The binder, an antibody Fv, covered a largely helical surface of a DUF6471 domain-containing protein from Comamonas. This surface comprised a helix bearing charged, polar and aromatic side chains, the loops flanking it, and the end of another helix.

Target sequence: MEPDWEDQARTIIRVELVRARVNYKELAWRFEQMGIQETAANLSNKVARGRFSFAFFLQCMTAIGVTVVDINGAVNGALLMKVPEGDN

Starting design: VH: EVKLVESGGGLVKPGGSLKLSCAASGFNFGLYSMSWIRQTPEKRLEWVATIALSGRKTYYPDSVKGRFTISKDNARNTLYLQMSSLRSGDTALYYCTRLDILERAFYVWGQGTTVTVSS VL: DVLMTQTPLSLPVSLGDQASISCRSSQSLDEEGGNTYLEWYLQKPGQSPKLLIYKVSNRASGVPDRFSGSGSGTDFTLKISRVEAEDLGVYYCFQSQDNSLTFGSGTKLEIK

Predicted complex (target, then binder):
Amino acid sequence: MEPDWEDQARTIIRVELVRARVNYKELAWRFEQMGIQETAANLSNKVARGRFSFAFFLQCMTAIGVTVVDINGAVNGALLMKVPEGDN
Amino acid sequence: EVKLVESGGGLVKPGGSLKLSCAASGFNFGLYSMSWIRQTPEKRLEWVATIALSGRKTYYPDSVKGRFTISKDNARNTLYLQMSSLRSGDTALYYCTRLDILERAFYVWGQGTTVTVSS
Amino acid sequence: DVLMTQTPLSLPVSLGDQASISCRSSQSLDEEGGNTYLEWYLQKPGQSPKLLIYKVSNRASGVPDRFSGSGSGTDFTLKISRVEAEDLGVYYCFQSQDNSLTFGSGTKLEIK
Repeated sequence: MEPDWEDQARTIIRVELVRARVNYKELAWRFEQMGIQETAANLSNKVARGRFSFAFFLQCMTAIGVTVVDINGAVNGALLMKVPEGDN
Repeated sequence: EVKLVESGGGLVKPGGSLKLSCAASGFNFGLYSMSWIRQTPEKRLEWVATIALSGRKTYYPDSVKGRFTISKDNARNTLYLQMSSLRSGDTALYYCTRLDILERAFYVWGQGTTVTVSS
Repeated sequence: DVLMTQTPLSLPVSLGDQASISCRSSQSLDEEGGNTYLEWYLQKPGQSPKLLIYKVSNRASGVPDRFSGSGSGTDFTLKISRVEAEDLGVYYCFQSQDNSLTFGSGTKLEIK
């Protein structure tokens, strides 16, 4: 069975947001400070789709102060926290 | 050494104008949001203005909106506050501050420049 | 705008005493899934304010561990476990939970 790469991508962002305690309202505010016009709803939708650009990923990590991301979660799922959309 | 130095304060009559400057050094000025915070003669601290690090978005309380303009010149590492229609209630020590967006906190403050609005 | 009320306005202490300063906001500063952006600043005589505590309870770099912050909702507290002479000055709470940035009125910590 092939890995769900879109699920892995959105999970990485969601885990880092939870760790930083940054909700989408705060993420949108930080994007605005960085000169990037986004709404909380649009950010939530973009993350949920899992098909965002690497540039968008870098913007998210910068906005929450993350400089290191562990990508071994696809191989070792116990290291990544899953955040169901309904339990956000 | 991270440093902020304000200048341009002085005595001005009600209805007058004044432009404050804040020279920044020791950090990458273009990567930080900046604010002006004032301290009244009663020692109250009041937020006056914030400019986003991009320079594209500015924020003001209603008490100064329309009268004050914050701006930044990244090439000169300088923050500005253009004040107009000054009132006696604007008399204060004006601080330049650096806003760190990860904590929404002011880690770096200047020494301030005094504005006195008096007949 | 969020009103920040500090008590007491003046707090006389002896060196070595514990001190406790209260800050109350006119509305909850908590957000579901988010941080509470409540800070404490100290202004020593003749100096600019300095950050002590951010996000309710995190000490800024170089702040001694005798300073602690706590609270949630509308009620927040700064405690100093053993007051030293260098701690004297005016303490301000501050909230930046939205684009309405407001300070408390200040609490002057002074020697009895």

Residues are numbered sequentially along each chain, rather than by an antibody convention. All structures and binding changes were computed, not measured. Each mutant was made from, and compared with, the best design so far, called the template.

## Mutant 1

Heavy-chain S33→N, S54→R and R104→Y were combined. Both serines had hydrogen-bonded to target Q33, S54 through its backbone, while R104 had formed a salt bridge with target E26 and lain against W29. Predicted affinity fell far below the template's. No reliable complex emerged, and although tyrosine could not supply the salt bridge, any of the substitutions might have been responsible.

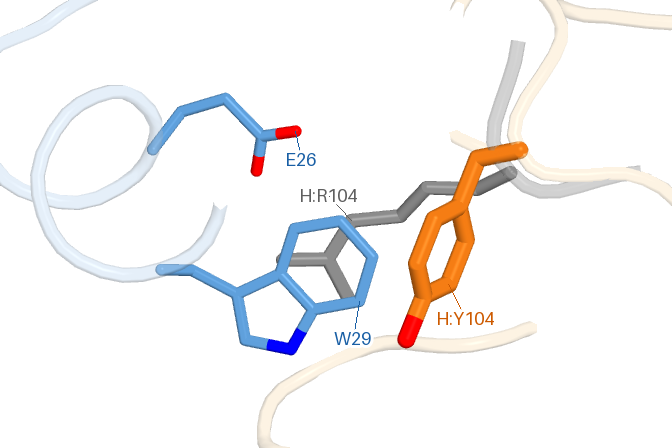
Heavy-chain R104→Y is overlaid on the template's pose near target E26 and W29, with the old side chain gray, the new one orange and the target blue. The close-ups each come from a single predicted structure, whose polar contacts are dashed; the description keeps to bonds found in a majority of the models.

## Mutant 2

Heavy-chain R104→W replaced the same arginine, and light-chain G33→L replaced a glycine that grazed target R21, V22 and N23. Predicted recognition was much poorer than in the template. The binder could not be placed with confidence. Tryptophan lacked the charge to pair with target E26, but the leucine may also have interfered.

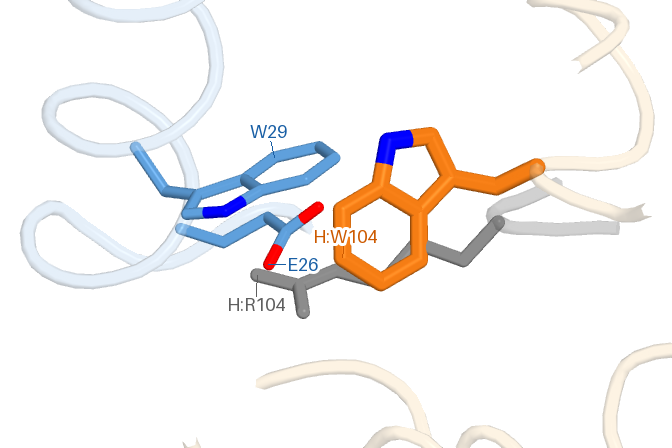
Heavy-chain R104→W is overlaid on the template's pose near target E26 and W29.

## Mutant 3

Heavy-chain Y59→H changed a CDR-H2 tyrosine that had hydrogen-bonded to target E32 and Q33 and rested against E32. Modelled target engagement was reduced. Histidine only brushed target E32, probably being too short to reach the tyrosine hydroxyl's partners.

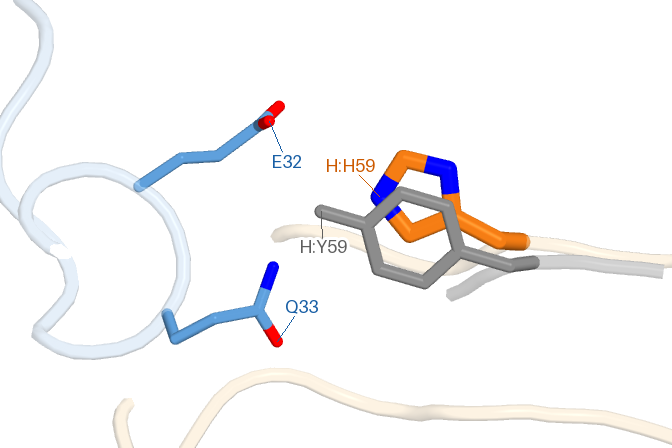
Heavy-chain Y59→H is shown with target E32 and Q33.

## Mutant 4

Heavy-chain K57→S, at a lysine lying against target E32, was combined with heavy-chain R104→W and light-chain G33→L. Together they greatly weakened predicted binding. The binding mode was again uncertain, so shortening the lysine had not rescued the other pair, and its own effect remained unknown.

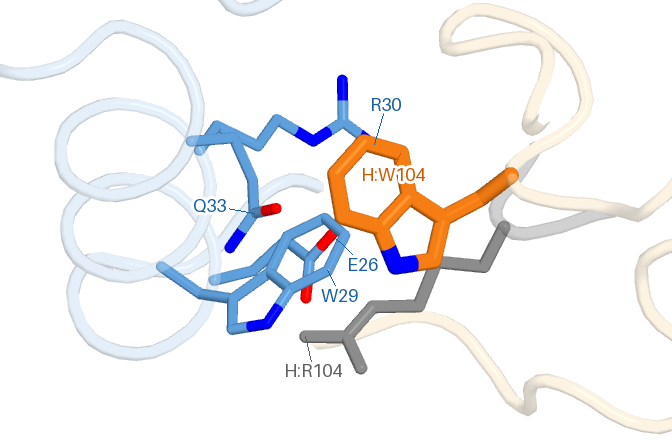
Heavy-chain R104→W is overlaid on the template's pose among target E26, W29, R30 and Q33.

## Mutant 5

Heavy-chain L102→V accompanied light-chain G33→D and N35→Y. The leucine had touched target I64 and G65, with its backbone hydrogen-bonded to R30. The glycine had made only glancing contact, whereas the asparagine had bonded to the backbone of target A20 and R21. Binding was predicted to be far weaker. No dependable structure resulted, though valine's shorter reach and the loss of the asparagine's amide were both plausible causes.

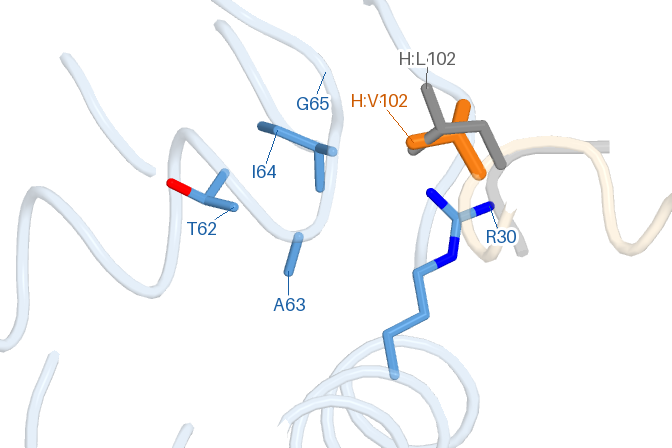
Heavy-chain L102→V is shown with target R30 and T62 through G65.

## Mutant 6

Heavy-chain R104→K and light-chain Y37→F altered two partners of target E26. The tyrosine had lain against it and hydrogen-bonded to both it and target R30. Modelled binding moved sharply downward, and the complex was left undefined. Lysine kept the charge and phenylalanine the ring, which suggested that arginine's broad guanidinium group, tyrosine's hydroxyl, or both were needed.

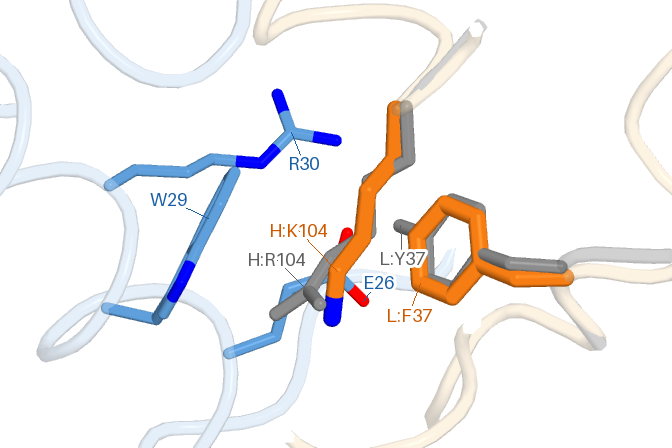
Light-chain Y37→F and heavy-chain R104→K are shown with target E26, W29 and R30.

## Mutant 7

Heavy-chain S33→R, L53→F and L102→P were made together. S33 had bonded to target Q33, L53 had touched target Q33 and M34 and bonded to the Q33 backbone, and L102 had contacted target R30, I64 and G65. Predicted affinity was greatly diminished. No trustworthy arrangement was found. The larger side chains may have crowded the helix, or proline may have distorted CDR-H3.

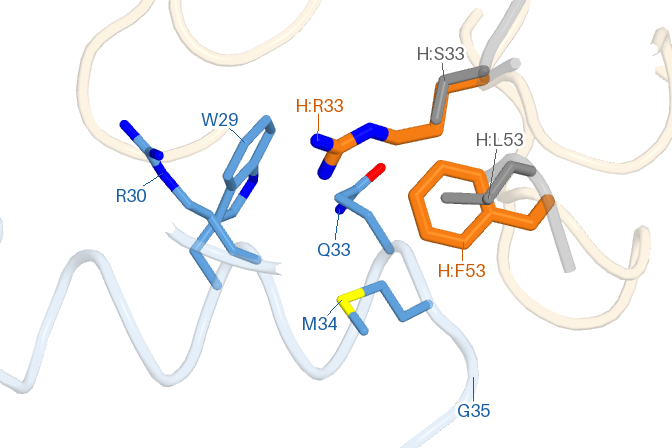
Heavy-chain L53→F and S33→R are overlaid on the template's pose near target W29, R30, Q33, M34 and G35.

## Mutant 8

Heavy-chain R104→E, made alone, reversed the charge facing target E26 and W29. Predicted recognition was far poorer. The geometry was unresolved, but repulsion between the glutamates was a likely cause. Every mutant lacking this arginine had fared badly, although only this one isolated the position.

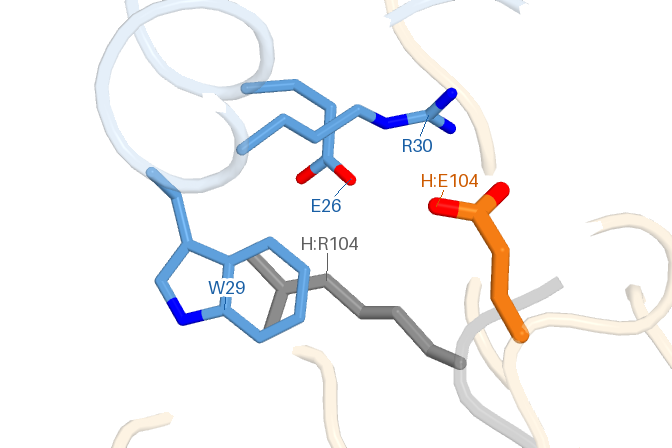
Heavy-chain R104→E is overlaid on the template's pose near target E26, W29 and R30.

## Mutant 9

Heavy-chain S54→A and Y59→R changed the serine bonded to the backbone of target Q33 and the tyrosine bonded to target E32 and Q33. Modelled engagement was reduced relative to the template. Arginine formed a salt bridge with target E32, and heavy-chain I101 reached target M34. However, alanine made no lasting contact, and light-chain N99 lost its hydrogen bond to target W29. The new charge pair apparently did not make up for the lost bonds.

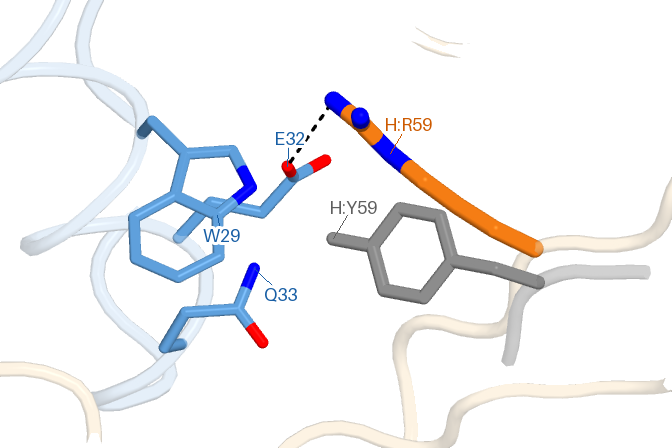
Heavy-chain Y59→R is shown with target W29, E32 and Q33.

## Mutant 10

Heavy-chain L102→Y changed the CDR-H3 leucine beside target R30, I64 and G65. The substitution strengthened predicted binding. Tyrosine preserved the existing contacts, extended to target A63 and hydrogen-bonded to the backbone of target T62. Its long ring and terminal hydroxyl probably suited this helix end, where backbone carbonyls tend to be exposed, and offered a reach that valine and proline lacked. This mutant became the template.

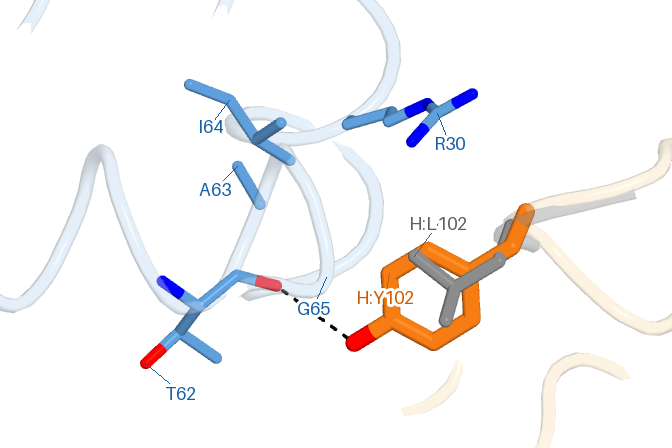
Heavy-chain L102→Y is shown with target R30 and T62 through G65.

## Mutant 11

Heavy-chain S54→H replaced the serine whose backbone bonded to that of target Q33. Predicted binding came out about equal to the template's. Histidine instead bonded to the backbone of target M34 and leaned on G35, apparently an even exchange. The serine was retained.

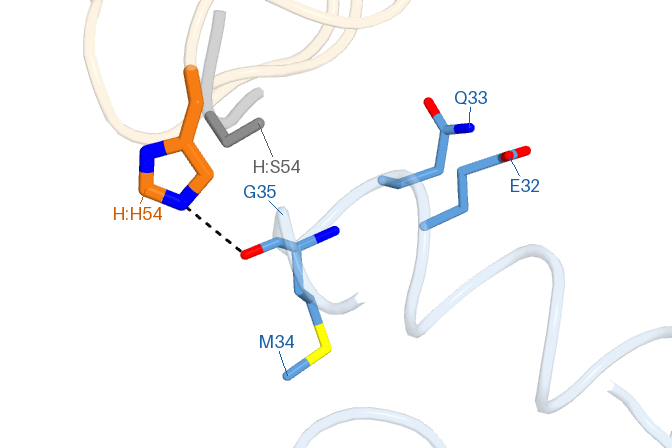
Heavy-chain S54→H is shown with target E32 through G35.

## Mutant 12

Heavy-chain S33→I was paired with light-chain G34→T. The serine had hydrogen-bonded to target Q33, and the glycine's backbone to target R21. Modelled binding moved upward.

Isoleucine settled against target W29 and Q33. Threonine kept the backbone bond, added a bond to the backbone of target R21 and touched N23. Heavy-chain Y59 and I101 gained contact with target Q33 and R30, respectively, and light-chain G33 bonded to the backbone of target N23, although light-chain D98 lost a salt bridge with target K25. Closer nonpolar packing and a better-anchored CDR-L1 may both have contributed. Both substitutions entered the template.

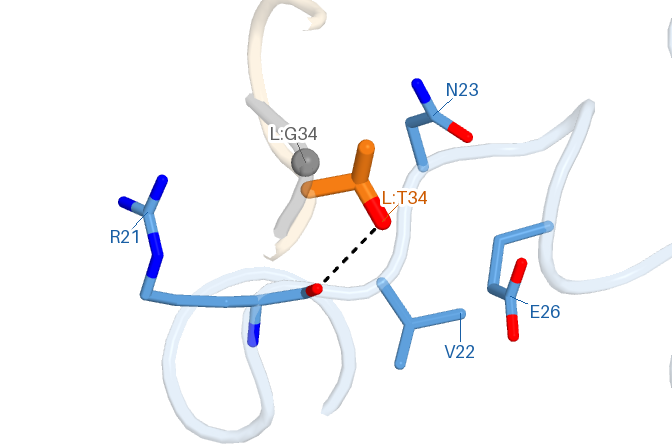
Light-chain G34→T is shown with target R21, V22, N23 and E26.

## Mutant 13

Heavy-chain L53→I and F106→L were combined with light-chain G33→N. L53 had touched target Q33 and M34, F106 had made no consistent contact, and the glycine by now bonded to the backbone of target V22 and N23. Predicted affinity improved over the template.

Isoleucine kept only the backbone bond to target Q33, asparagine kept only that to target N23, and L106 remained without a stable partner. At target E32, heavy-chain K57 lost a salt bridge and Y59 lost its packing. The contacts therefore did not explain the gain. All three substitutions were carried forward.

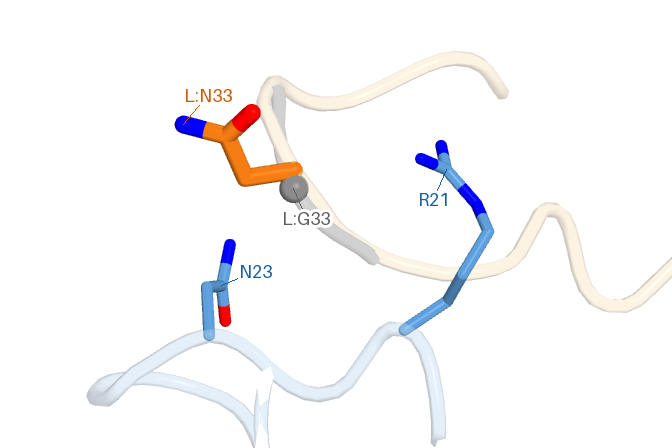
Light-chain G33→N is shown with target R21 and N23.

## Mutant 14

Heavy-chain I33→Y and R56→K replaced the isoleucine against target W29 and Q33 and an arginine that skimmed target G35. Predicted recognition was much poorer than in the template. Tyrosine touched only target W29, and lysine had no persistent contact. Heavy-chain I53 gained packing with target Q33, but Y59 lost its own, and I101 parted from target R30. The bulky ring may have wedged its neighbors away, though its effect was not isolated.

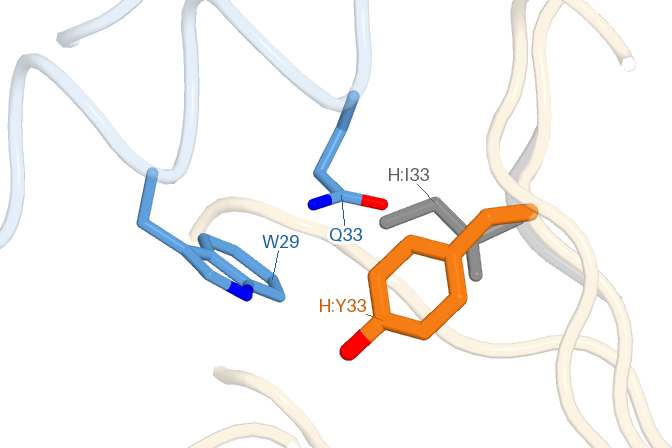
Heavy-chain I33→Y is shown with target W29 and Q33.

## Mutant 15

Heavy-chain K57→L and I101→F changed the lysine beside target E32 and the isoleucine against target W29, R30 and Q33. Modelled engagement was reduced. Leucine still touched target E32, while phenylalanine gained target M34 and A63 but left W29. Heavy-chain Y59 lost its hydrogen bond to target E32 and its packing with Q33. The added reach seemingly did not offset these losses.

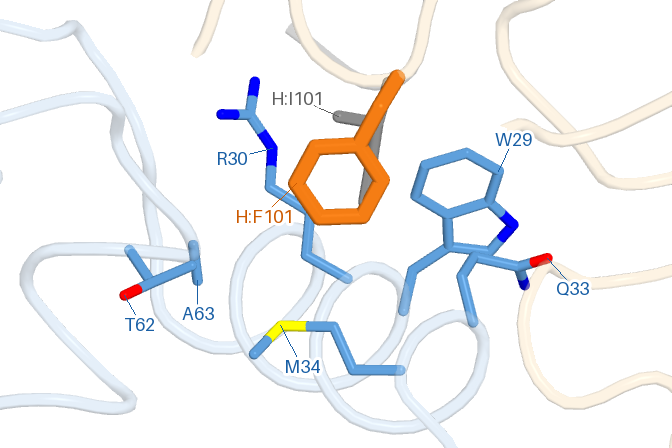
Heavy-chain I101→F is shown with target W29, R30, Q33, M34, T62 and A63.

## Mutant 16

Heavy-chain I53→L accompanied light-chain N35→Y and Y37→K. The isoleucine had bonded to the backbone of target Q33, and the asparagine to that of target A20 and R21. The tyrosine had touched target E26 and bonded to R30. The substitutions greatly weakened predicted binding.

Leucine regained contact with target Q33 and M34. The new tyrosine and lysine both engaged target E26, by a hydrogen bond and a salt bridge respectively, abandoning A20, R21 and R30. Light-chain D98 replaced E31 as the partner of target K25, and light-chain N33 lost its bond to target N23. CDR-L1 had probably given up too much of its hold on the target's backbone, and the template was kept.

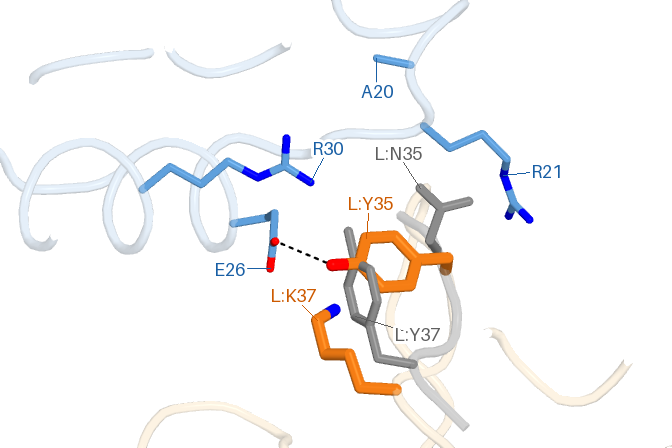
Light-chain N35→Y and Y37→K are shown with target A20, R21, E26 and R30.

## The resulting design

The best design overall was mutant 13, which carried heavy-chain S33→I, L53→I, L102→Y and F106→L, and light-chain G33→N and G34→T. Its interface was modelled with confidence, and it was predicted to bind far better than the starting design.

Final design: VH: EVKLVESGGGLVKPGGSLKLSCAASGFNFGLYIMSWIRQTPEKRLEWVATIAISGRKTYYPDSVKGRFTISKDNARNTLYLQMSSLRSGDTALYYCTRLDIYERALYVWGQGTTVTVSS VL: DVLMTQTPLSLPVSLGDQASISCRSSQSLDEENTNTYLEWYLQKPGQSPKLLIYKVSNRASGVPDRFSGSGSGTDFTLKISRVEAEDLGVYYCFQSQDNSLTFGSGTKLEIK

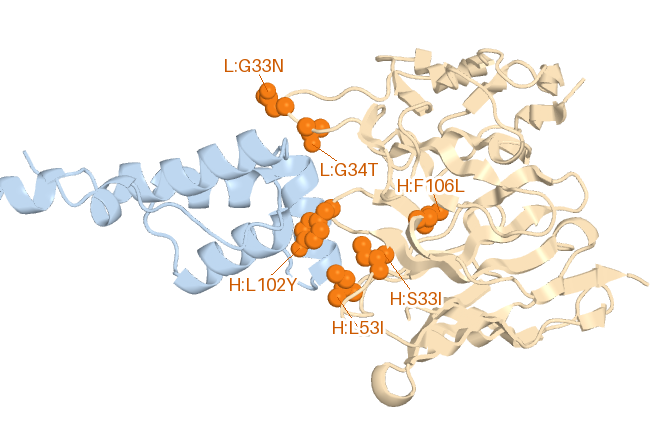
The whole final complex is shown with the target pale blue, the binder pale orange and the substituted side chains as orange spheres.

The predictions favored a heavy chain with arginine at 104 to pair with target E26, tyrosine at 59 to bridge target E32 and Q33, and tyrosine at 102 to reach target T62 through G65. Around target W29 and Q33, they favored medium-sized nonpolar side chains, namely isoleucine at heavy-chain 33 and 101. Heavy-chain 54 accepted either serine or histidine.

In the light chain, the favored design held the backbone of target A20, R21 and N23 through small polar residues, N33, T34 and N35. Light-chain E31 paired with target K25, and Y37 offered a ring to target E26 and a hydroxyl to R30.

The predictions argued most directly against an acidic residue at heavy-chain 104 and histidine at heavy-chain 59. On evidence from combined substitutions only, they also disfavored aromatic rings at heavy-chain 33 and 101 or light-chain 35, and new salt bridges gained at the expense of established hydrogen bonds.